Substitutions in a nanobody against a DUF2442 protein

The starting design is a nanobody that sits against a DUF2442 domain-containing protein from Magnetospirillum sp. LM-5. Every structure and binding effect described here is computed, not measured.

Target: MCPQAVSEGDRAVAVSPAVRPATSWRIAAVRPLADYRIWVRFNDGREGVVDMADLVNSPEAGLFSSLTDTALFDRAFLLHGAVTWPNGLDLAPDALYDLLKGRTECRLSP

Starting nanobody: EVQLVESGGGVVQPGGSLRLSCVASRIPLEHRIIAWYRQTPGNQRDWLATIMEDGAEIYADSVKGRFTVSRDNAKNTVYLQMNSLRPEDTALYYCRDLKHSYWGQGTLVTVSS

The two are predicted to dock like this:
Amino acid sequence: MCPQAVSEGDRAVAVSPAVRPATSWRIAAVRPLADYRIWVRFNDGREGVVDMADLVNSPEAGLFSSLTDTALFDRAFLLHGAVTWPNGLDLAPDALYDLLKGRTECRLSP
Amino acid sequence: EVQLVESGGGVVQPGGSLRLSCVASRIPLEHRIIAWYRQTPGNQRDWLATIMEDGAEIYADSVKGRFTVSRDNAKNTVYLQMNSLRPEDTALYYCRDLKHSYWGQGTLVTVSS
């Protein structure tokens, strides 16, 4: 669905020099899994499991400690290619992309 | 860009109630993810509650049982019903469409005797 509305960004999109193909590090799919894990797939097909248990349960978790509430954790969604939660927290997709290079799993730490 | 306008703030005594409104002028709020936050001077915004695109309501522990988020599609409005207000609820309150990143001016709630 793409409502046609004039936005404050009525700018011509400049495409020069040639933009490399779609940002491969943006996330195209996310699925929350048990035990504070998420599965992600990137635009170029890279995919893996991101284990967040250490991050969310750490005394140094900061705002991420809110994700210990599984009602919140299980509501992960995509916003502009980044995994996002309903309280506005997100994960940097390019950082996740690099962590999953040559791997099917990674573990986030505080 | 979606412009959200918060209203309904005011001065209320402890134990009182207020209902805040979040209205969009250019885009339907139906199926949007709308979150409420509050902020005191010098502090980061605290998340309070979110109404998901499917109508599910999610609350921060600090407000569970006292605050209720709801959506009225006919009025294109999201509400935050705040009950049993306490002085620590004094803050500037914002609503935000999580699908875009702009903040409105907020609506001030003051809880004092």
């Amino acid at each position: 669905m793409c409502p046609q509305a004039v936005s404050e960004g009525d700018r011509a999109v400049a495409v020069s020099p040639a933009v490399r193909p779609a940002t491969s590090w943006r996330i195209a799919a996310v699925r929350p899994l048990a035990d504070y894990r998420i599965w992600v797939r990137f635009n170029d097909g890279r995919e893996g499991v991101v284990d967040m248990a250490d991050l969310v349960n750490s005394p140094e978790a900061g705002l991420f400690s809110s994700l210990t509430d599984t009602a919140l954790f299980d509501r992960a969604f995509l916003l502009h290619g980044a995994v996002t939660w309903p309280n506005g927290l997100d994960l940097a997709p390019d950082a996740l992309y690099d962590l999953l290079k040559g791997r099917t799993e990674c573990r986030l730490s505080p | 860009e979606v412009q959200l306008v918060e209203s309904g703030g005011g001065v209320v005594q402890p134990g009182g109630s207020l209902r805040l409104s979040c209205v969009a002028s250019r885009i339907p709020l139906e199926h949007r993810i709308i979150a409420w936050y509050r902020q005191t001077p010098g502090n980061q915004r605290d998340w309070l509650a979110t109404i998901m695109e499917d109508g599910a309501e999610i609350y921060a522990d600090s407000v569970k049982g006292r605050f209720t988020v709801s959506r009225d599609n006919a009025k294109n409005t999201v509400y935050l019903q705040m009950n049993s207000l306490r002085p620590e609820d004094t803050a500037l309150y914002y609503c935000r469409d999580l699908k875009h990143s702009y903040w409105g001016q907020g609506t001030l709630v003051t809880v004092s005797s």

Numbering is sequential along each chain, and all substitutions are in the nanobody. Its CDR2 lies against target Arg75 and Pro86, while CDR1 meets target Phe77 and CDR3 reaches Phe77, Leu79, Pro86 and Gly88. The framework touches target Asp69, Leu72 and Asn87. This design is the first baseline.

What happens with serine in place of Thr50 and phenylalanine in place of Ile58 in CDR2, plus tyrosine in place of Lys99 in CDR3?

Result: Predicted binding is improved, and this variant becomes the baseline. Phe58 keeps isoleucine's contacts with target Arg75 and Pro86 and adds the helix residues Ala71 and Leu72. Ser50 still hydrogen-bonds to the target's Pro86 backbone, and Tyr99, like lysine, meets target Leu79. The broad ring at 58 plausibly helps, though its effect is not isolated.

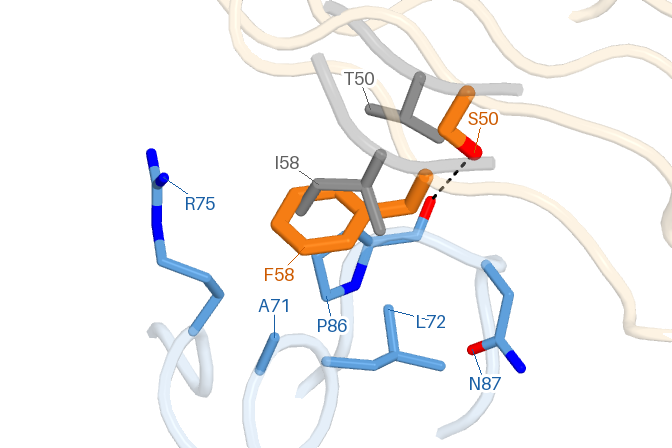
Phe58 and Ser50 (orange) replace the old side chains (gray) near target Ala71, Leu72, Arg75 and Pro86 (blue). Each close-up shows one of several predicted models, with close polar atoms joined by dashes; a bond that most other predictions lack is treated as absent in the text.

What about glycine in place of Leu98 and leucine in place of Tyr99, both in CDR3?

Result: Computed binding goes down sharply. Leu98 rests on target Pro86 and Gly88 in the baseline, and Tyr99 on Leu79. Glycine may leave a gap and loosen the loop, but the variant cannot be placed reliably.

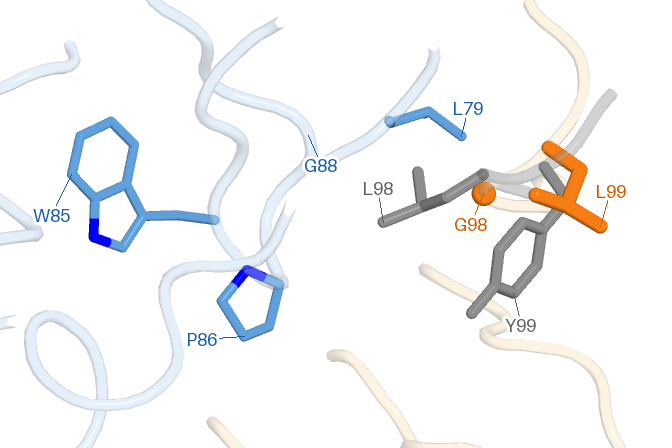
Gly98 and Leu99, overlaid on the earlier pose, near target Leu79, Trp85, Pro86 and Gly88.

How does CDR2 fare with leucine in place of Met52 and valine in place of Ala56?

Result: The variant is predicted to bind more tightly and becomes the baseline. Position 52 still lies against target Arg75 and Pro86, and 56 still only grazes Arg75. Target Pro86 gains packing from binder Ile33 and loses it from Ser50 and Phe58. These contacts do not clearly explain the gain.

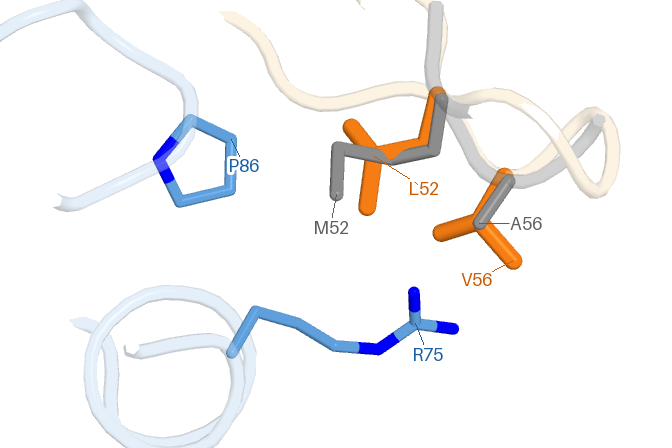
Leu52 and Val56 near target Arg75 and Pro86.

What does serine in place of Asp54 in CDR2 do?

Result: Predicted binding is much weaker. Aspartate forms a salt bridge with target Arg75, which neutral serine hardly reaches. Losing the charge pair is the likely cause.

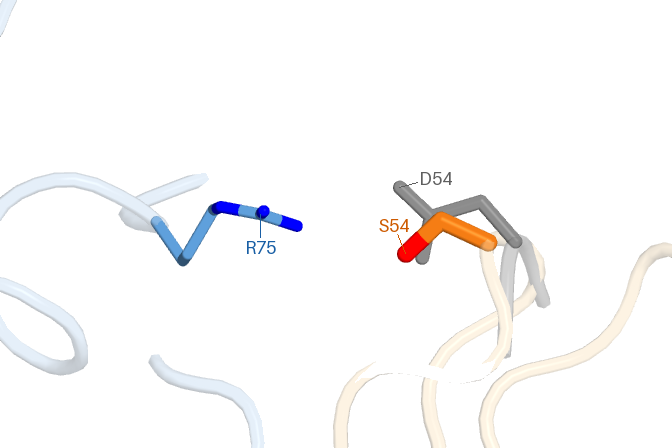
Serine in place of Asp54, with target Arg75.

What follows from glutamate in place of Arg32 and leucine in place of Ile33, both in CDR1?

Result: Computed binding goes up, and both substitutions are kept. Neither residue at 32 holds a lasting target contact, and Leu33 covers target Phe77 and Pro86 as isoleucine does. Binder Phe58 regains target Pro86, while framework Tyr37 loses its hydrogen bond to the target's Asn87 backbone. A subtly better fit is possible, but the cause is unclear.

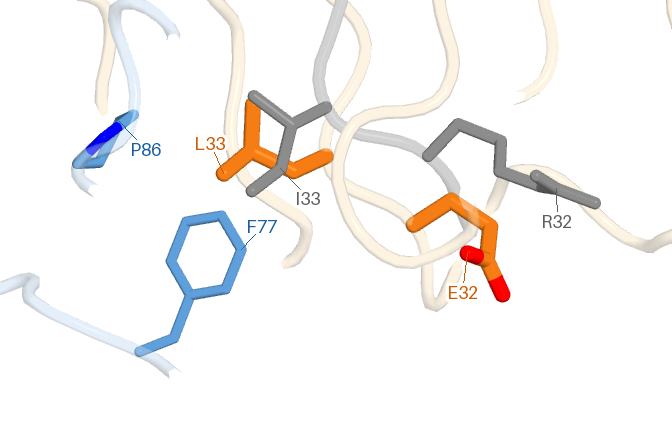
Leu33 and Glu32, with target Phe77 and Pro86.

How do valine in place of Phe58 and asparagine in place of Tyr99 compare with the baseline?

Result: This is expected to be a far weaker binder, with no dependable pose. In the baseline, Phe58 spans the target helix and Pro86, and Tyr99 now leans on target Phe77. Removing both rings probably costs too much nonpolar contact.

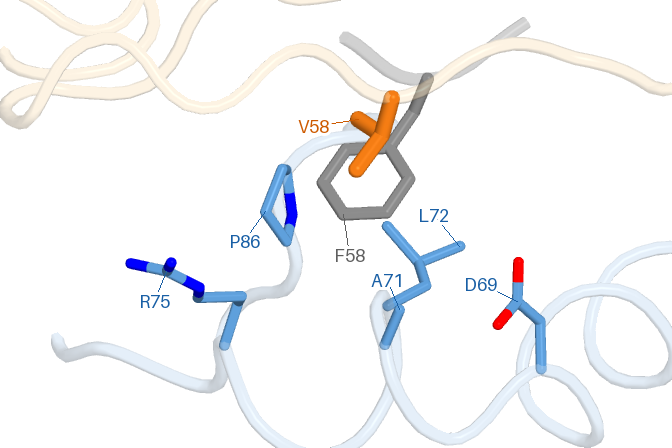
Valine in place of Phe58, with target Ala71, Leu72, Arg75 and Pro86.

What if CDR3 has threonine in place of Leu98 and aspartate in place of Tyr99?

Result: Predicted binding is greatly reduced. Packing against target Pro86, Gly88 and Phe77 gives way to glancing contact with Phe77 and Leu79. Small polar side chains seem poorly suited to this hydrophobic patch.

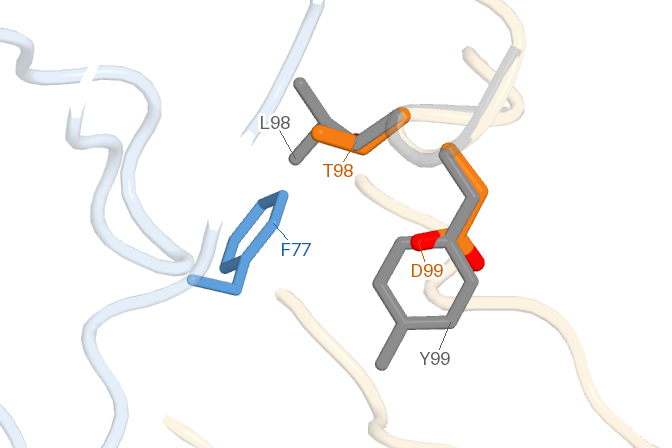
Thr98 and Asp99 near target Phe77, with the old binder overlaid on the new pose.

What comes of alanine in place of Leu33, asparagine in place of Ser50 and valine in place of Phe58?

Result: The variant is predicted to bind far more weakly, in a different pose. All three positions leave the site around target Pro86: Ala33 brushes target Leu99, Asn50 hydrogen-bonds to the backbone of target Asp98, and Val58 meets target Lys101. Shrinking two hydrophobic side chains may undermine the original fit.

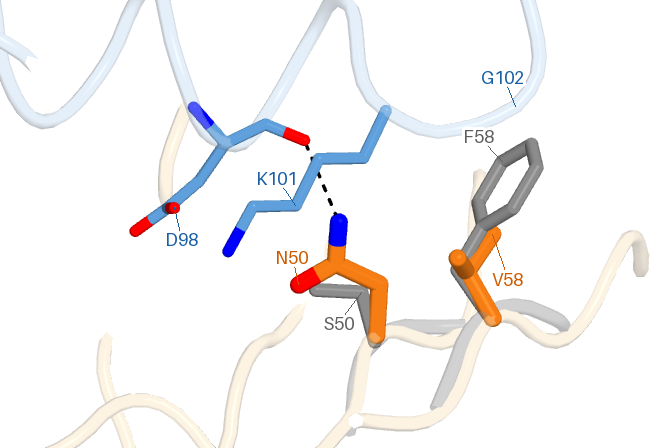
Val58 and Asn50 near target Asp98, Lys101 and Gly102, with the old binder overlaid on the new pose.

What is the effect of aspartate in place of Ser101 in CDR3?

Result: Predicted binding is stronger, and Asp101 joins the baseline. It keeps serine's contact with target Leu79 and adds packing and a hydrogen bond to His80, in the adjoining loop. The carboxylate, a good acceptor with longer reach, probably explains the gain.

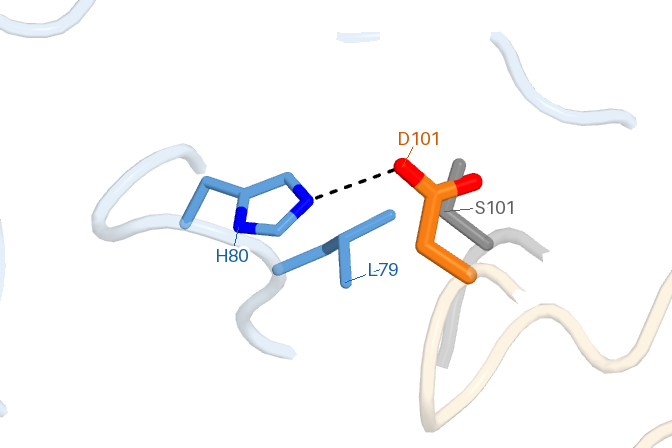
Aspartate in place of Ser101, with target Leu79 and His80.

What about isoleucine in place of Leu33, valine in place of Phe58 and lysine in place of Tyr99?

Result: Computed binding goes down steeply. Ile33 retains only target Phe77, Val58 only Leu72, and Lys99 trades Phe77 for a faint touch on Leu79. Binder Leu98 also loses target Gly88, and Asp101 loses His80, suggesting a looser interface overall.

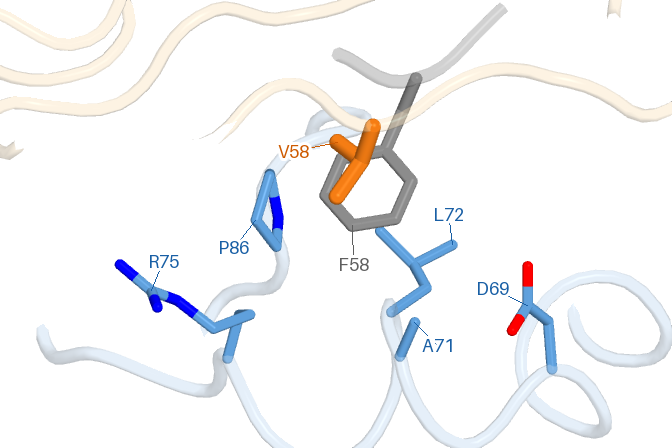
Valine in place of Phe58, near target Ala71, Leu72, Arg75 and Pro86.

How does CDR2 respond to threonine in place of Ser50, glycine in place of Val56 and valine in place of Phe58?

Result: Predicted binding is much weaker. Thr50 keeps the backbone hydrogen bond and adds packing against target Pro86, while Gly56 gives up only a marginal touch on Arg75. Val58 holds target Leu72 but loses Ala71, Arg75 and Pro86, which may contribute, though the three effects cannot be separated.

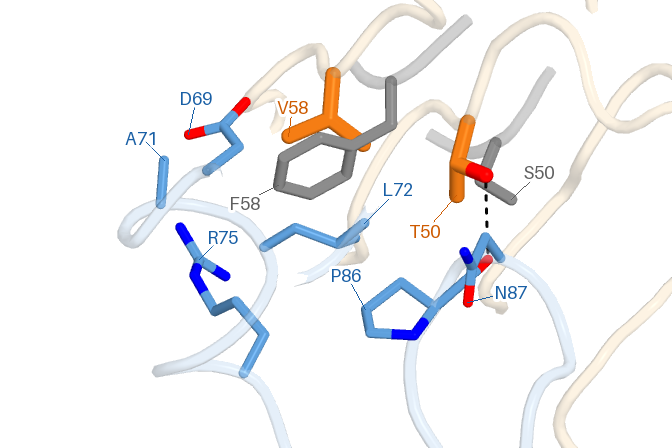
Val58 and Thr50, with target Leu72, Arg75, Pro86 and Asn87.

What happens with glutamate in place of Leu52, aspartate in place of Val56 and methionine in place of Leu98?

Result: A far weaker binder is expected. Both acids form new salt bridges with target Arg75, but position 52 loses Pro86, and Met98 exchanges Gly88 for Phe77. Crowding negative charges near binder Asp54 may cost more than the bridges return, though methionine could also contribute.

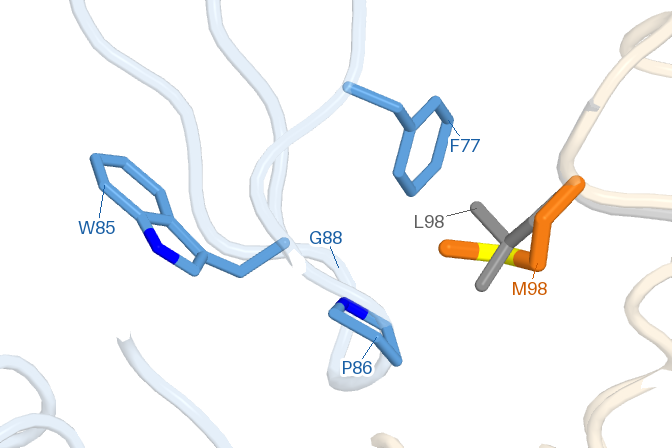
Methionine in place of Leu98, with target Phe77, Trp85, Pro86 and Gly88.

What does serine in place of Asp54 do on the present baseline?

Result: Predicted binding is reduced, though less severely than before. The salt bridge to target Arg75 again dwindles to a light touch, supporting a role for this charge.

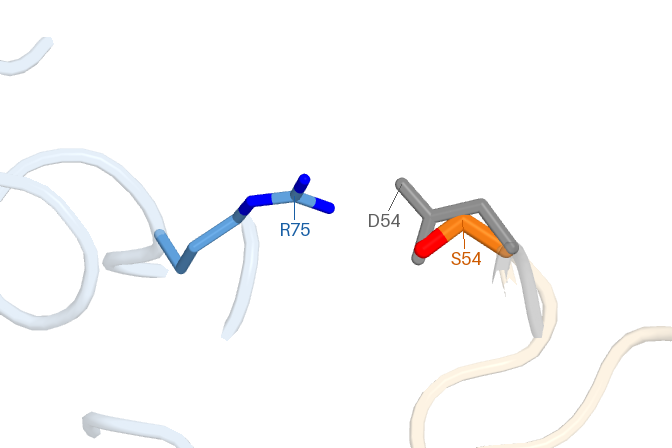
Ser54 and target Arg75, with the old binder overlaid on the new pose.

What follows from valine in place of Phe58 and asparagine in place of Asp101?

Result: The variant is predicted to bind much more weakly. Val58 keeps only target Leu72, and Asn101 lets go of target Leu79 and His80. New contacts from binder Tyr37, Trp47 and Ser50 apparently cannot make up for these losses.

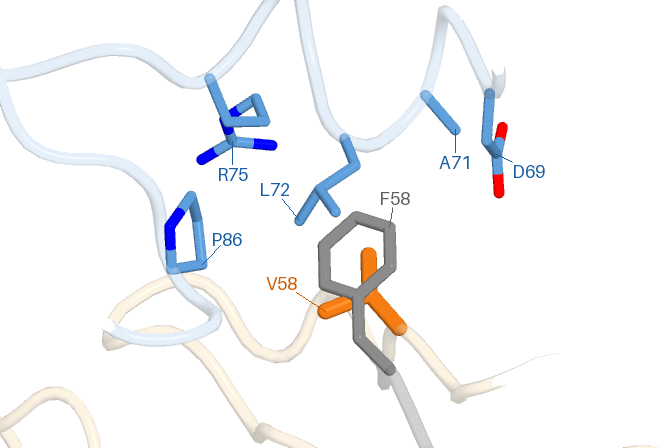
Valine in place of Phe58, with target Ala71, Leu72, Arg75 and Pro86.

How does glutamine in place of Leu52 fare?

Result: Computed binding goes down. Glutamine keeps the contacts with target Arg75 and Pro86 and adds a hydrogen bond to Arg75. That bond may not repay the cost of taking a polar amide out of water.

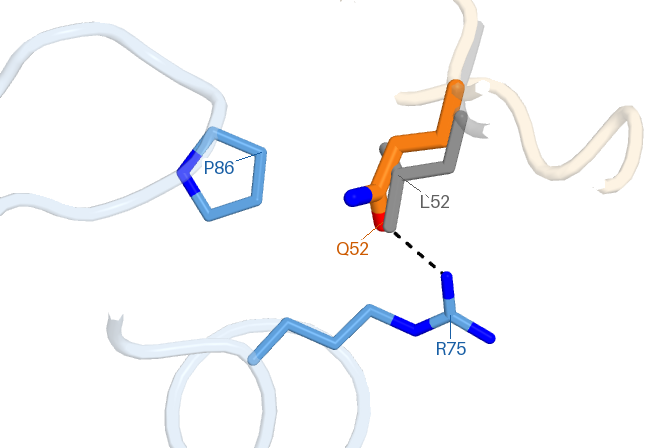
Glutamine in place of Leu52, with target Arg75 and Pro86.

What about isoleucine in place of Leu52?

Result: Predicted binding is weaker. Both isomers lie against target Arg75 and Pro86, so the contacts offer no explanation. Side-chain shape may matter here as well as hydrophobicity.

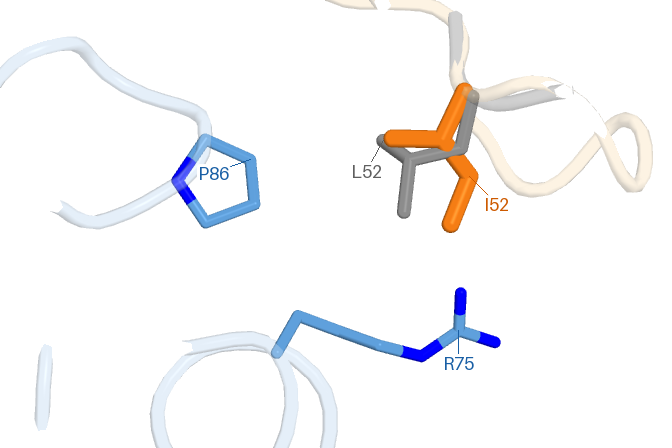
Isoleucine in place of Leu52, with target Arg75 and Pro86.

What comes of tyrosine in place of Phe58 and isoleucine in place of Leu98?

Result: Predicted binding is greatly reduced. Tyr58 adds hydrogen bonds to target Arg75 and the Ala71 backbone but stops packing against Arg75, while Ile98 trades target Pro86 for Asn87. Binder Tyr37 regains its hydrogen bond, yet Leu52 loses target Arg75, and Asp101 loses target Leu79 and its hydrogen bond to His80. Either substitution could be shifting the wider interface.

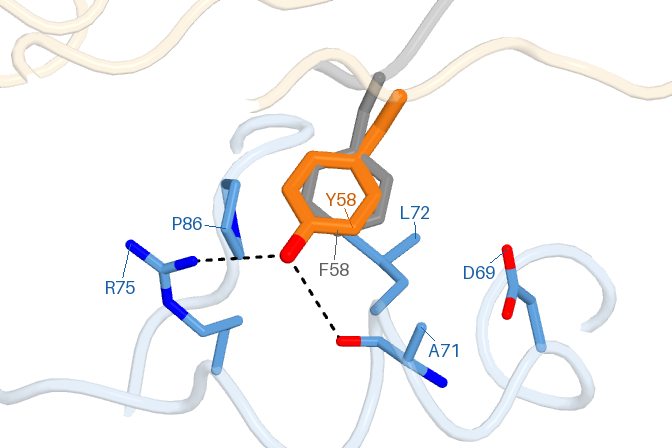
Tyrosine in place of Phe58, with target Ala71, Leu72, Arg75 and Pro86.

The best design overall carries Glu32, Leu33, Ser50, Leu52, Val56, Phe58, Tyr99 and Asp101. It is predicted to bind far more tightly than the starting design, and its interface is modelled with confidence.

Final nanobody: EVQLVESGGGVVQPGGSLRLSCVASRIPLEHELIAWYRQTPGNQRDWLASILEDGVEFYADSVKGRFTVSRDNAKNTVYLQMNSLRPEDTALYYCRDLYHDYWGQGTLVTVSS

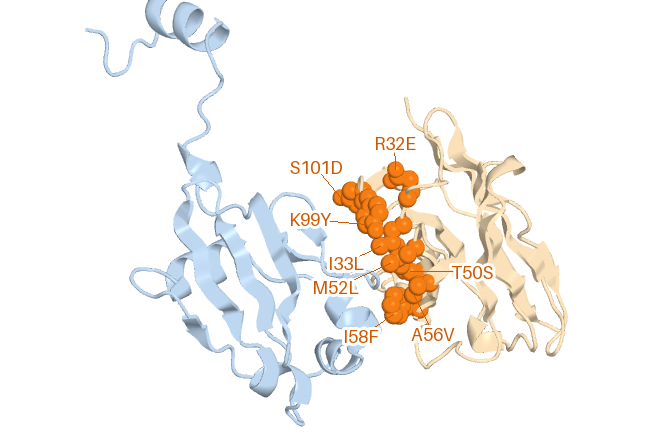
The final complex, with the target pale blue, the binder pale orange and the substituted side chains as orange spheres.

Against this target, the predictions favor hydrophobic side chains around its Pro86 and Phe77: leucines at binder positions 33, 52 and 98, tyrosine at 99, and phenylalanine at 58, which also covers the target helix. They also favor three polar contacts: a small hydroxyl side chain at 50 for the target's Pro86 backbone, aspartate at 54 for target Arg75, and aspartate at 101 for target His80.

They disfavor serine at 54 and glutamine or isoleucine at 52. Valine at 58, small or polar residues at 98 and 99, and extra acids around target Arg75 also look worth avoiding, though these appear only alongside other substitutions. An added hydrogen bond or salt bridge does not guarantee stronger predicted binding, especially when packing is lost.